The target is an esterase from Viridibacillus: MSKKFETELPEDYAELKKEANYTSSWRDRLSAVNELSTCKHPKVIDLLKNRMENDTVYKVQEAAYKALIAFGENIEPPKVQKFDIIKGTDKILIRVKKSLPADHTFEDFAGKLERMRLDVYDAYEGHKGKEFKTWLEQKWTSLNK

The starting antibody Fv, with heavy (H:) and light (L:) chains each numbered sequentially, is: VH: QVQLQESGPGLVKPSETLSLTCTVSGFSHSSLYIHWVRQAPGKGLEWLGVIDYEGSAYYNTPFTSRLTISVDTSKNQFSLKLSSVTAADTAVYYCARGRYTSMKHWGQGTLVTVSS VL: EIVLTQSPDFQSVTPKEKVTITCRASQKVNAILHWYQQKPDQSPKLLIKHANTLQSGIPSRFSGSGSGTDFTLTINSLEAEDAATYYCQQRYAGTRTFGQGTKLEIK

Folding the sequences together gives this model.
């Protein structure tokens, strides 16, 4: 093993740990995971395992996995989740839709979801990537009745 | 230590394109987001947009038709172009490096005056 | 559109006093509210992320709180160097919005 890692927690570890767990920003979780990947410490390894196993966004899971492999952990790569990544998604979307005037647009719906449930919006935006708006519009249309 | 330096012409004529460059040094090992923020003389801060190192840019709604933010990764340089300027675009322009929603390291800013 | 309204616009304060600055959103905003300090002729400086997370290198006399529509920045024992303009900032609909600013001066 020629690779060297820091072995002490960074001074801002508490901030990084909080960032790695922000449910409303997968991009901030990714940034924190990448910053922590230079530090081979038991607390960091535990945090990265949790992100790899449980994060709603594959890019975050993959970053955690790559760091763990580089640390020498014996693990398998995470799988892309194909079902709802948040339990009760349809109920949440229905609630948002019902909070809008009958003649609202899709843009009104998407904006309201982002304001009311940024955690849900962010997770699906990260999970679906380029297909997010198309997927969301299809859901919005199908939930009417 | 991350350092950012804005550069470009200090005077731009109305209807022309304002063009600025942000040079970033002291590279960080985390994901990099570069924001552009401006401040009219005596006024508050106004966010213009953000770009990642892969070139994906996001713009404040009023600027979507006039603003382009880009990156040259070989030079660690980020560019801002604002077309069709008026006197209302006179401001100090900042670039800032940080997270997707927050701006930790700021350049010193550069004043751009839009005047005939 | 989300408007952030800070209060007060201006306050003249005595050193060692406790100072509270408020930021009110025109609609409920969860999660992403940041505070910045800008001293005269300087660039802004990030103080607090996500309502209450103090940034490394910022004195412990600074703290933040709040959720929903109402957020506060508190300076527990004001120092002369804290004379500055303070901005709150949020994210909504892909954009970021700043409050109009609160200017603190030392008596």
């Amino acid at each position: 093993m020629s690779k060297k890692f820091e072995t002490e927690l960074p001074e801002d570890y508490a901030e990084l740990k909080k960032e790695a767990n922000y449910t409303s920003s997968w991009r901030d979780r990714l940034s924190a995971v990448n910053e922590l990947s230079t530090c081979k410490h038991p607390k960091v390894i535990d945090l990265l395992k949790n992100r790899m196993e449980n994060d709603t966004v594959y890019k975050v899971q993959e970053a955690a996995y790559k760091a763990l492999i580089a640390f020498g952990e014996n693990i398998e790569p995470p799988k892309v989740q194909k079902f709802d990544i948040i339990k009760g998604t349809d109920k949440i979307l229905i609630r948002v839709k019902k909070s809008l005037p009958a003649d609202h647009t899709f843009e009104d719906f998407a904006g309201k979801l982002e304001r009311m449930r940024l955690d849900v919006y962010d997770a699906y935006e990260g999970h679906k990537g380029k297909e997010f708006k198309t997927w969301l519009e299809q859901k919005w249309t199908s939930l009417n009745k | 230590q991350v350092q950012l330096q804005e550069s470009g012409p200090g005077l731009v004529k109305p209807s022309e394109t304002l063009s600025l460059t942000c040079t970033v040094s002291g590279f960080s090992h985390s994901s990099l987001y570069i924001h552009w923020v401006r401040q009219a003389p005596g006024k508050g801060l106004e966010w213009l947009g953000v770009i990642d190192y892969e070139g994906s840019a996001y713009y404040n709604t009023p600027f979507t038709s006039r603003l382009t933010i880009s990156v040259d990764t070989s030079k660690n340089q980020f560019s801002l172009k604002l077309s069709s300027v008026t006197a209302a675009d006179t401001a100090v322009y900042y670039c800032a490096r940080g997270r997707y929603t927050s701006m930790k390291h700021w350049g010193q800013g550069t004043l751009v005056t839009v005047s005939s | 559109e989300i408007v952030l309204t800070q209060s007060p616009d201006f306050q003249s304060v005595t050193p060692k006093e406790k100072v509270t600055i408020t930021c009110r959103a025109s609609q409920k905003v969860n999660a992403i509210l940041h505070w910045y300090q800008q001293k005269p002729d300087q660039s802004p400086k990030l103080l607090i992320k996500h309502a209450n997370t103090l940034q490394s290198g910022i004195p412990s006399r600074f703290s933040g709180s709040g959720s929903g529509t109402d957020f506060t920045l508190t300076i527990n024992s004001l120092e002369a160097e804290d004379a500055a303009t303070y901005y709150c900032q949020q994210r909504y609909a892909g954009t970021r919005t700043f409050g109009q600013g609160t200017k603190l001066e030392i008596k």

All structures and binding effects described here are computed predictions, not laboratory measurements.

The first design makes the substitution H:Ser31Glu in CDR-H1, where the serine rests against the target's own Ser31. The predicted effect is strongly negative, and the starting design remains the incumbent. No reliable binding geometry emerges. Glutamate is probably too long for this close approach, and may be repelled by nearby target carboxylates.

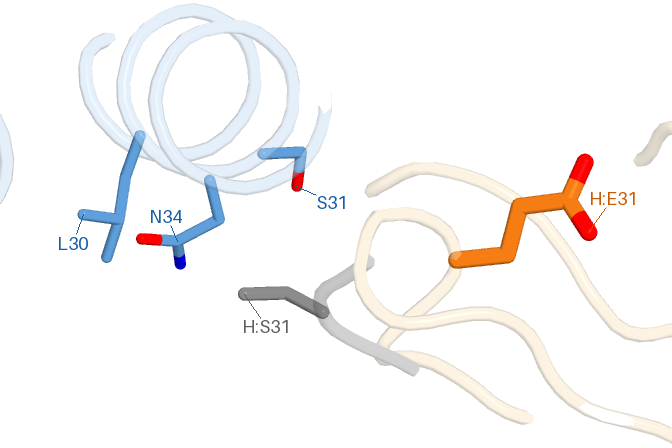
H:Ser31Glu laid onto the earlier pose, with the old side chain gray, the new one orange, and target Leu30, Ser31 and Asn34 blue. Only one of the repeated predictions is pictured each time, with dashes for its possible hydrogen bonds; a bond that most other predictions lack is treated as absent in the text.

L:Ala31Leu enlarges a CDR-L1 residue that has no consistent contact with the target. This design is predicted to bind much worse. Its placement on the target is uncertain, so contacts offer no explanation, although a bulky hydrophobic group might disturb the loop.

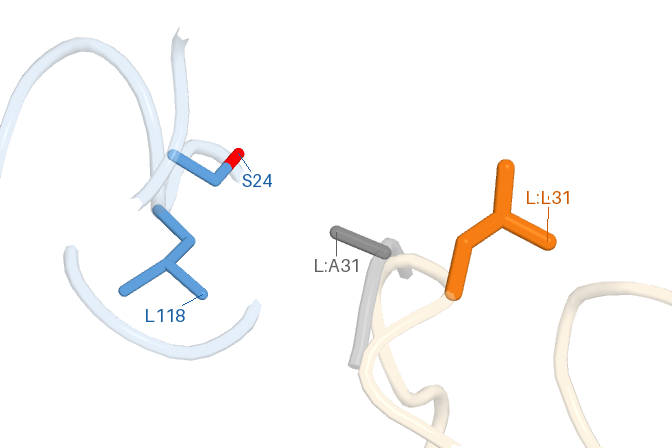
L:Ala31Leu with target Ser24 and Leu118.

In CDR-H3, H:Tyr100Asn replaces a residue that lies against target Arg27 and hydrogen-bonds through its backbone to target Asp28. The substitution is computed to be highly unfavorable. No well-defined complex results, perhaps because a short, neutral amide gives up the ring's contact with arginine and offers little in return.

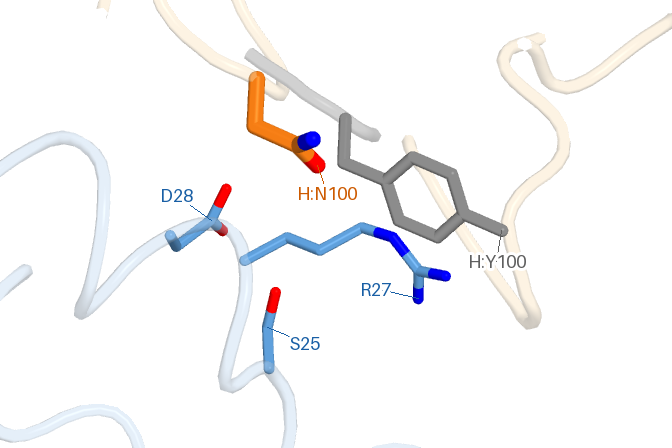
H:Tyr100Asn with target Ser25, Arg27 and Asp28.

The next design combines H:His29Asn, H:Arg99Asn, H:Tyr100Lys and L:Lys49His. In the incumbent, H:His29 grazes target Asn34 and Thr38, and H:Tyr100 meets target Arg27. Salt bridges link H:Arg99 to target Glu19 and Glu35, and the framework residue L:Lys49 to target Glu15 and Glu19. The set is expected to hurt severely, and it yields no dependable pose. Losing the bridges and placing lysine beside arginine are both plausible causes, but they cannot be separated.

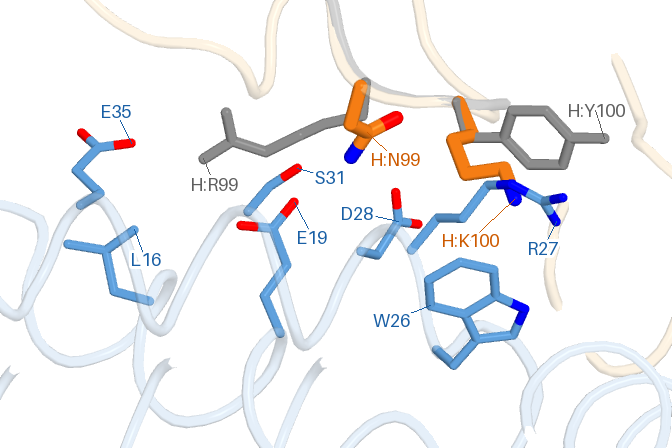
H:Arg99Asn and H:Tyr100Lys laid onto the earlier pose, with target residues including Glu19, Arg27 and Glu35.

H:His29Phe, H:Tyr100Arg, L:Asn52Tyr and L:Ser56Ile revisit two of those heavy-chain sites and extend into CDR-L2. There L:Asn52 hydrogen-bonds to target Lys18, while L:Ser56 brushes target Asp12 and Glu15. Binding is predicted to be far worse, with no trustworthy arrangement of the partners. Repulsion between H:Arg100 and target Arg27 may contribute, though any of the substitutions could share the blame.

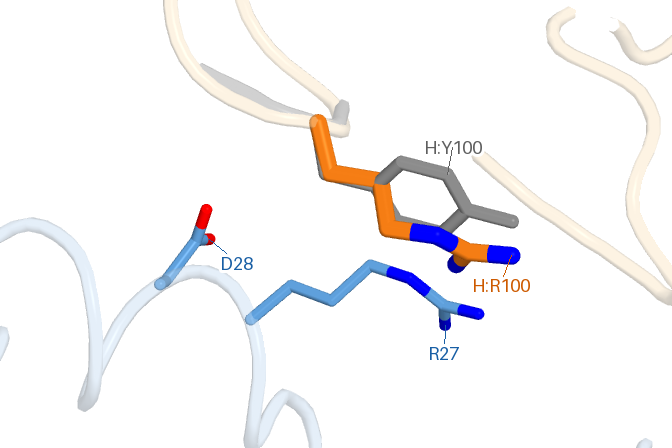
H:Tyr100Arg laid onto the earlier pose, beside target Arg27 and Asp28.

H:Tyr100Asp puts an acid in place of the ring that meets target Arg27. The predicted effect is neutral, and the incumbent stays. Aspartate still contacts that arginine, H:Tyr58 loses its hydrogen bond to it, and H:Lys104 gains a salt bridge to target Glu15. Since the similarly sized asparagine fares so poorly, negative charge probably compensates for the missing ring.

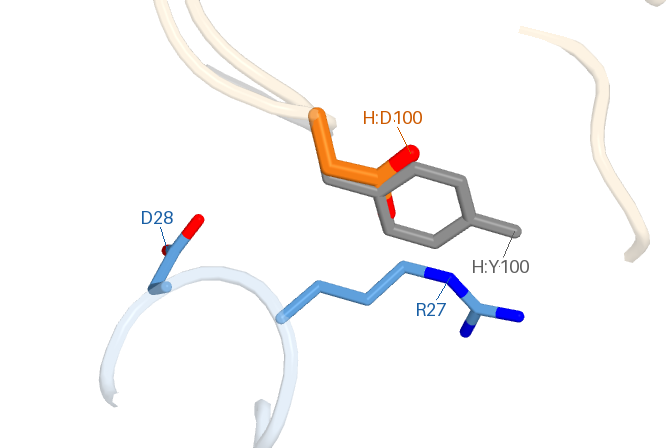
H:Tyr100Asp with target Arg27 and Asp28.

L:Gln55Arg alters a CDR-L2 residue that only just reaches target Glu15. It is expected to help, and this design becomes the incumbent. Arginine also makes only marginal contact, but neighboring L:Ser56 now settles against target Asp12, while L:Gln27 eases away from target Arg115. No new salt bridge explains the gain, which may reflect a shift of the loop or general attraction to this acidic patch.

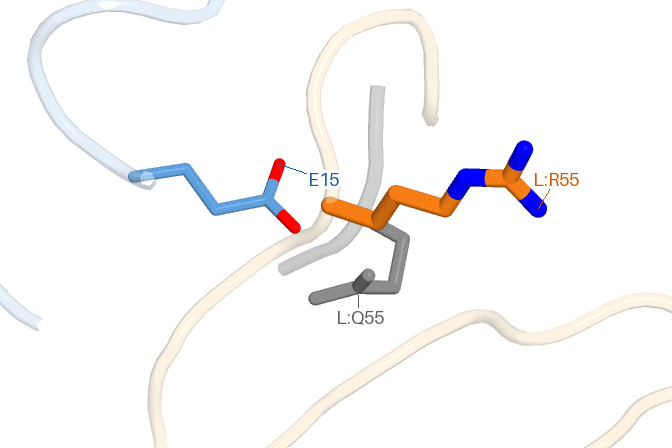
L:Gln55Arg with target Glu15.

On this background, L:Gln27Trp replaces the CDR-L1 glutamine that now skims target Arg115. Predicted binding is about the same, so the substitution is not kept. Tryptophan lies against the arginine, H:Thr101 gains a hydrogen bond to target Asp28, and L:Thr53 meets target Glu15. An indole suits a guanidinium group, but this contact may be too peripheral to matter.

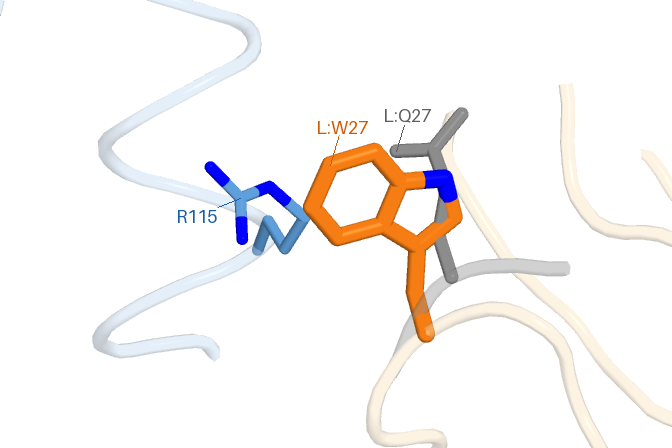
L:Gln27Trp with target Arg115.

In CDR-L3, L:Ala93Leu changes a residue whose backbone hydrogen-bonds to target Glu114. The change is computed to be neutral, leaving the incumbent in place. Leucine contacts target Gly111 and Glu114, while adjacent L:Tyr92 loses a hydrogen bond to target Arg115. The added packing and lost polar contact may cancel.

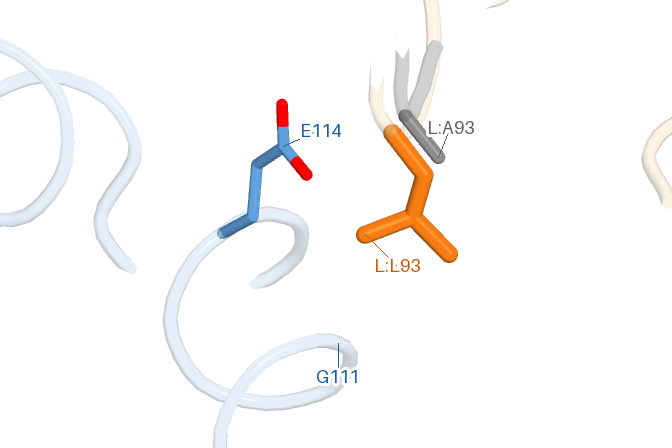
L:Ala93Leu with target Gly111 and Glu114.

Another design joins H:Phe27Tyr, H:Tyr58Arg, H:Arg97Gln and H:Arg99Glu. H:Phe27 has no regular target partner, H:Tyr58 and H:Arg97 lightly touch target Arg27 and Glu35 respectively, and H:Arg99 bridges target Glu19 and Glu35. The predicted effect is negative and large, and the complex is left ill defined. Charge repulsion is a reasonable suspect, since glutamate would face acids and arginine would face arginine, but no single substitution is isolated.

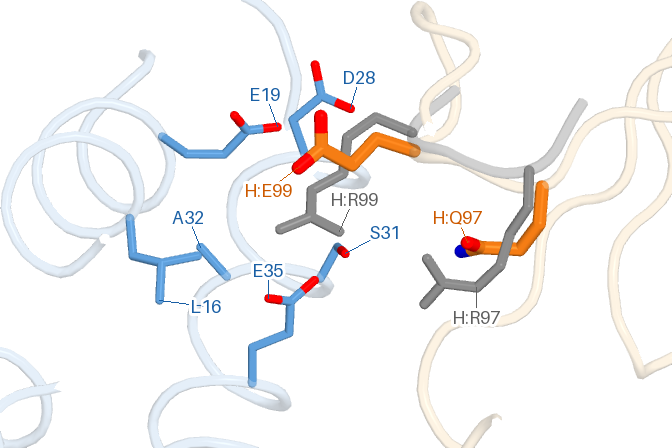
H:Arg99Glu and H:Arg97Gln with target residues including Glu19, Asp28 and Glu35.

L:Ser56Asp replaces a serine that sits against target Asp12 and makes a backbone hydrogen bond to target Glu15. This design is predicted to bind worse and is set aside. Aspartate keeps the first contact but not the hydrogen bond. Elsewhere L:Ile32 loses its packing with target Tyr22, and L:Gln27 returns to target Arg115. An extra carboxylate is probably unwelcome among these acids.

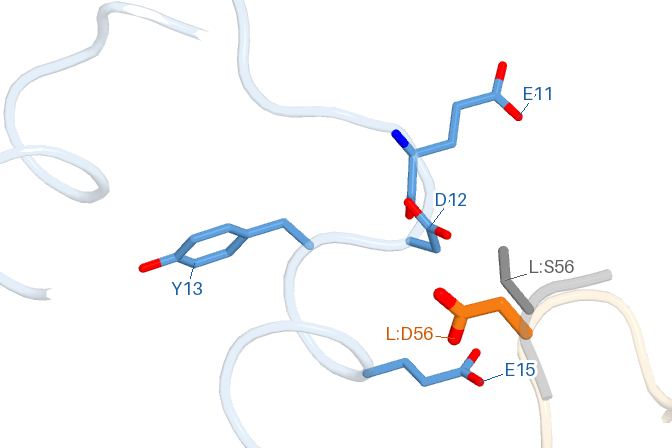
L:Ser56Asp with target Glu11, Asp12, Tyr13 and Glu15.

L:Gln27Glu turns the amide at the fringe of target Arg115 into an acid. It is expected neither to help nor to hurt, and the incumbent stands. Glutamate does rest against the arginine and form a salt bridge, but such a pair may barely repay the cost of shedding water. As with tryptophan, closer contact here brings no predicted advantage.

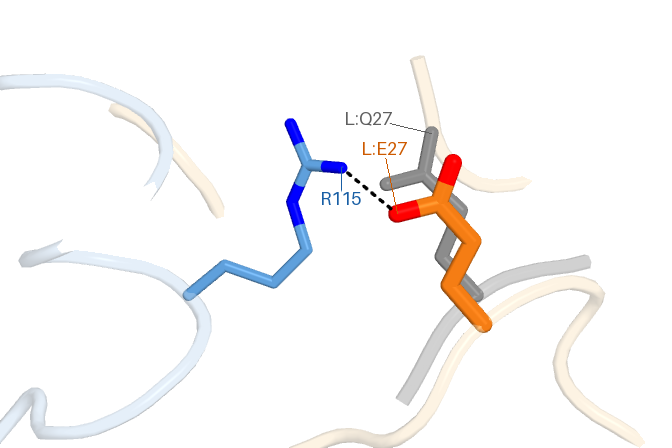
L:Gln27Glu with target Arg115.

H:Ser31Gly, H:Arg99Phe, L:Arg91Ala and L:Tyr92Leu come together. H:Ser31 hydrogen-bonds to target Ser31 and Asn34, and H:Arg99 pairs with target Glu19 and Glu35. In CDR-L3, L:Arg91 bridges to target Glu114 and L:Tyr92 hydrogen-bonds to target Arg115. The combination is computed to be about neutral and is not adopted. H:Gly31 keeps the backbone bond to target Ser31, while L:Ala91 has no lasting contact. H:Phe99 nestles among target Glu19, Asp28, Ser31 and Ala32, and L:Leu92 meets target Glu114 and Leu118. Hydrogen bonds also form from H:Tyr100 and H:Thr101 to target Asp28, and from L:His50 to target Glu19. Gains at some sites may mask losses at others.

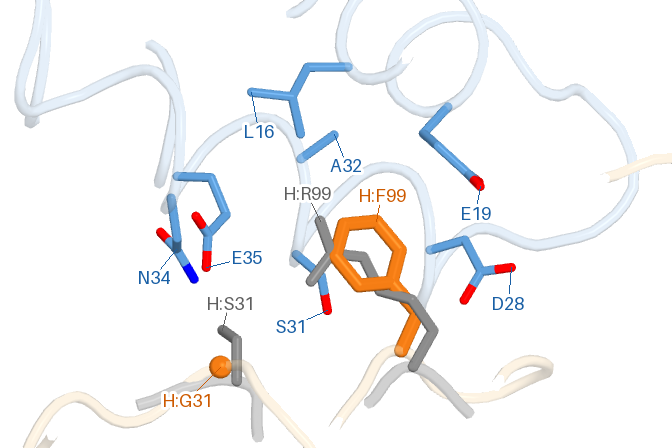
H:Arg99Phe and H:Ser31Gly with target residues including Glu19, Ser31, Ala32 and Asn34.

L:Asn30His changes a CDR-L1 residue that leans on target Leu118 and hydrogen-bonds to the backbone of target Arg115, while its own backbone bonds to target Tyr22. Predicted binding is essentially unchanged, so asparagine stays. Histidine preserves all these interactions, which suggests that it can fill the same role. Added contacts from CDR-H3 to target Asp28 and from L:Thr53 to target Glu15 bring no evident benefit.

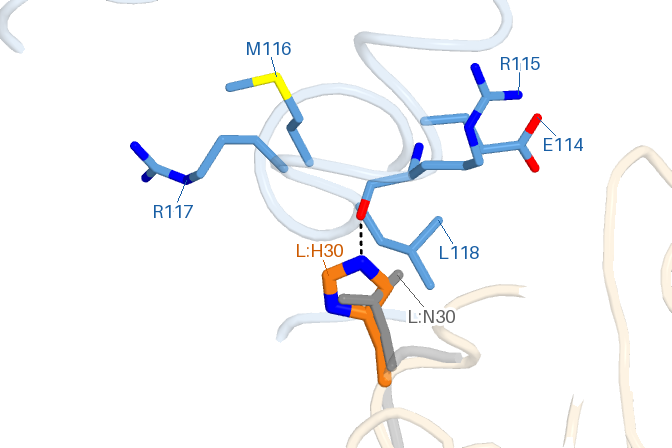
L:Asn30His with target Glu114 through Leu118.

H:Arg99Phe is now made alone, removing the arginine that touches target Ser31 and forms salt bridges with target Glu19 and Glu35. The predicted effect is positive, and the design becomes the incumbent, retaining L:Arg55. The ring packs against target Glu19, Asp28, Ser31, Ala32 and Glu35. H:His29 gains a hydrogen bond to target Glu35, and the backbones of H:Tyr100 and H:Thr101 bond to target Asp28. Phenylalanine apparently fills the space between helices better than arginine does, as even charged residues offer carbon surfaces for packing. Its earlier companions, taken together, probably offset this benefit.

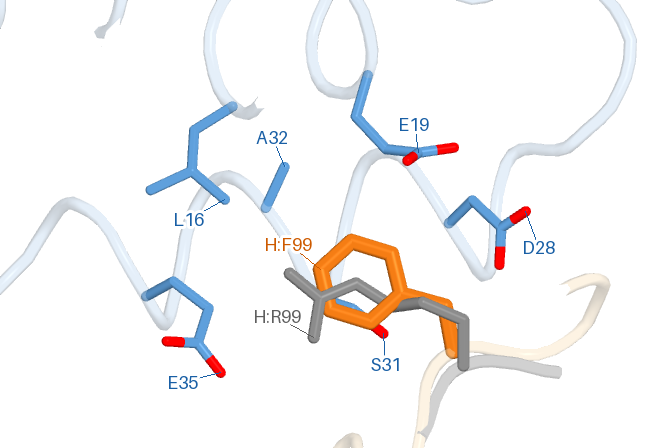
H:Arg99Phe with target Leu16, Glu19, Asp28, Ser31, Ala32 and Glu35.

The following design carries H:Ser28Thr, H:Tyr33Lys, H:Thr101Ser and L:Ser56Thr. H:Ser28 makes no persistent contact, H:Tyr33 lies against target Arg27, H:Thr101 both touches and hydrogen-bonds to target Asp28, and L:Ser56 engages target Asp12 and Glu15. Together the substitutions are expected to hurt greatly, and no credible pose is found. Lysine beside target Arg27 is the most obvious chemical mismatch, although the conservative exchanges may also matter.

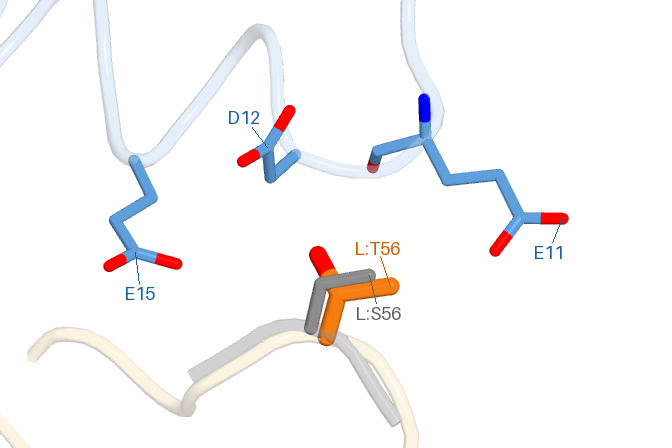
L:Ser56Thr laid onto the earlier pose, with target Glu11, Asp12 and Glu15.

L:Ala31Asp, L:Arg55Leu, L:Tyr92Leu and L:Ala93Leu span the light-chain loops. L:Ala31, L:Arg55 and L:Ala93 make glancing contact with target Tyr22, Glu15 and Glu114 respectively, while L:Tyr92 packs and hydrogen-bonds with target Arg115. This design is predicted to bind better and takes over as the incumbent. L:Asp31 remains marginal, but L:Leu55 rests on target Glu15 and L:Leu92 on target Leu118. L:Leu93 lies against target Arg115 and bonds through its backbone to target Glu114. Elsewhere L:Lys49 packs against target Glu19, and H:Phe99 trades target Glu35 for Leu16, while H:His29 and H:Ser31 lose contacts with target Glu35 and Leu30 respectively. Better nonpolar packing is a likely explanation, but the credit belongs to the group.

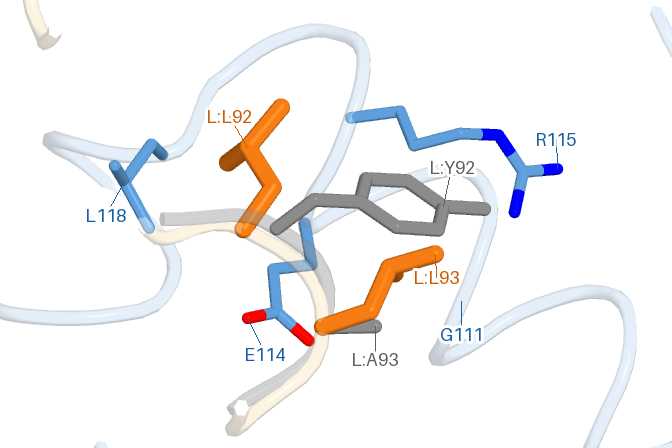
L:Tyr92Leu and L:Ala93Leu with target Gly111, Glu114, Arg115 and Leu118.

That design is the best overall and is predicted to bind far better than the start, with a confidently modelled interface. It differs from the start by H:Arg99Phe, L:Ala31Asp, L:Gln55Leu, L:Tyr92Leu and L:Ala93Leu.

Its sequence is: VH: QVQLQESGPGLVKPSETLSLTCTVSGFSHSSLYIHWVRQAPGKGLEWLGVIDYEGSAYYNTPFTSRLTISVDTSKNQFSLKLSSVTAADTAVYYCARGFYTSMKHWGQGTLVTVSS VL: EIVLTQSPDFQSVTPKEKVTITCRASQKVNDILHWYQQKPDQSPKLLIKHANTLLSGIPSRFSGSGSGTDFTLTINSLEAEDAATYYCQQRLLGTRTFGQGTKLEIK

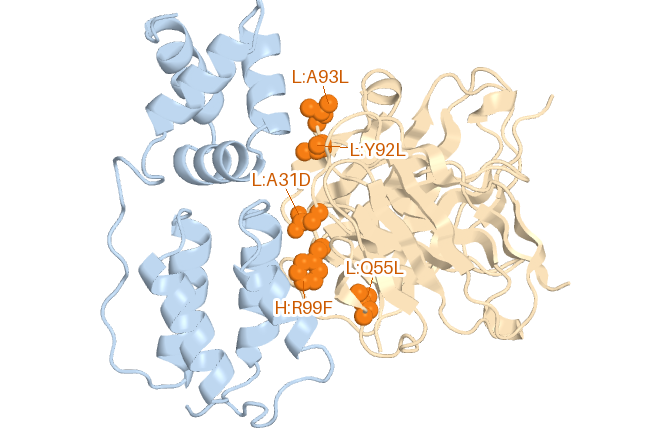
The final complex, with the target pale blue, the binder pale orange and the side chains that differ from the start as orange spheres.

Against this highly charged target, the predictions favor close packing supported by well-placed charges. CDR-H3 is central, with phenylalanine at H:99 lying among target Leu16, Glu19, Asp28, Ser31 and Ala32, and with H:Thr101 and the H:100 backbone bonding to target Asp28. Target Arg27 is met by tyrosines at H:33, H:58 and H:100, the last of which tolerates aspartate but not asparagine. A small residue suits H:31.

In the light chain, the favored arrangement keeps L:Lys49 against target Glu15 and Glu19, assisted by H:Lys104 at target Asp12 and Glu15. Polar residues at L:50, L:53 and L:56 supply hydrogen bonds, while L:Ile32 and, as a set, leucines at L:55, L:92 and L:93 supply packing. Extra contact at L:27 earns little. The predictions disfavor glutamate at H:31, leucine at L:31 and aspartate at L:56. Less certainly, because the evidence comes from combined substitutions, they also argue against an acid at H:99 and positive charges facing target Arg27.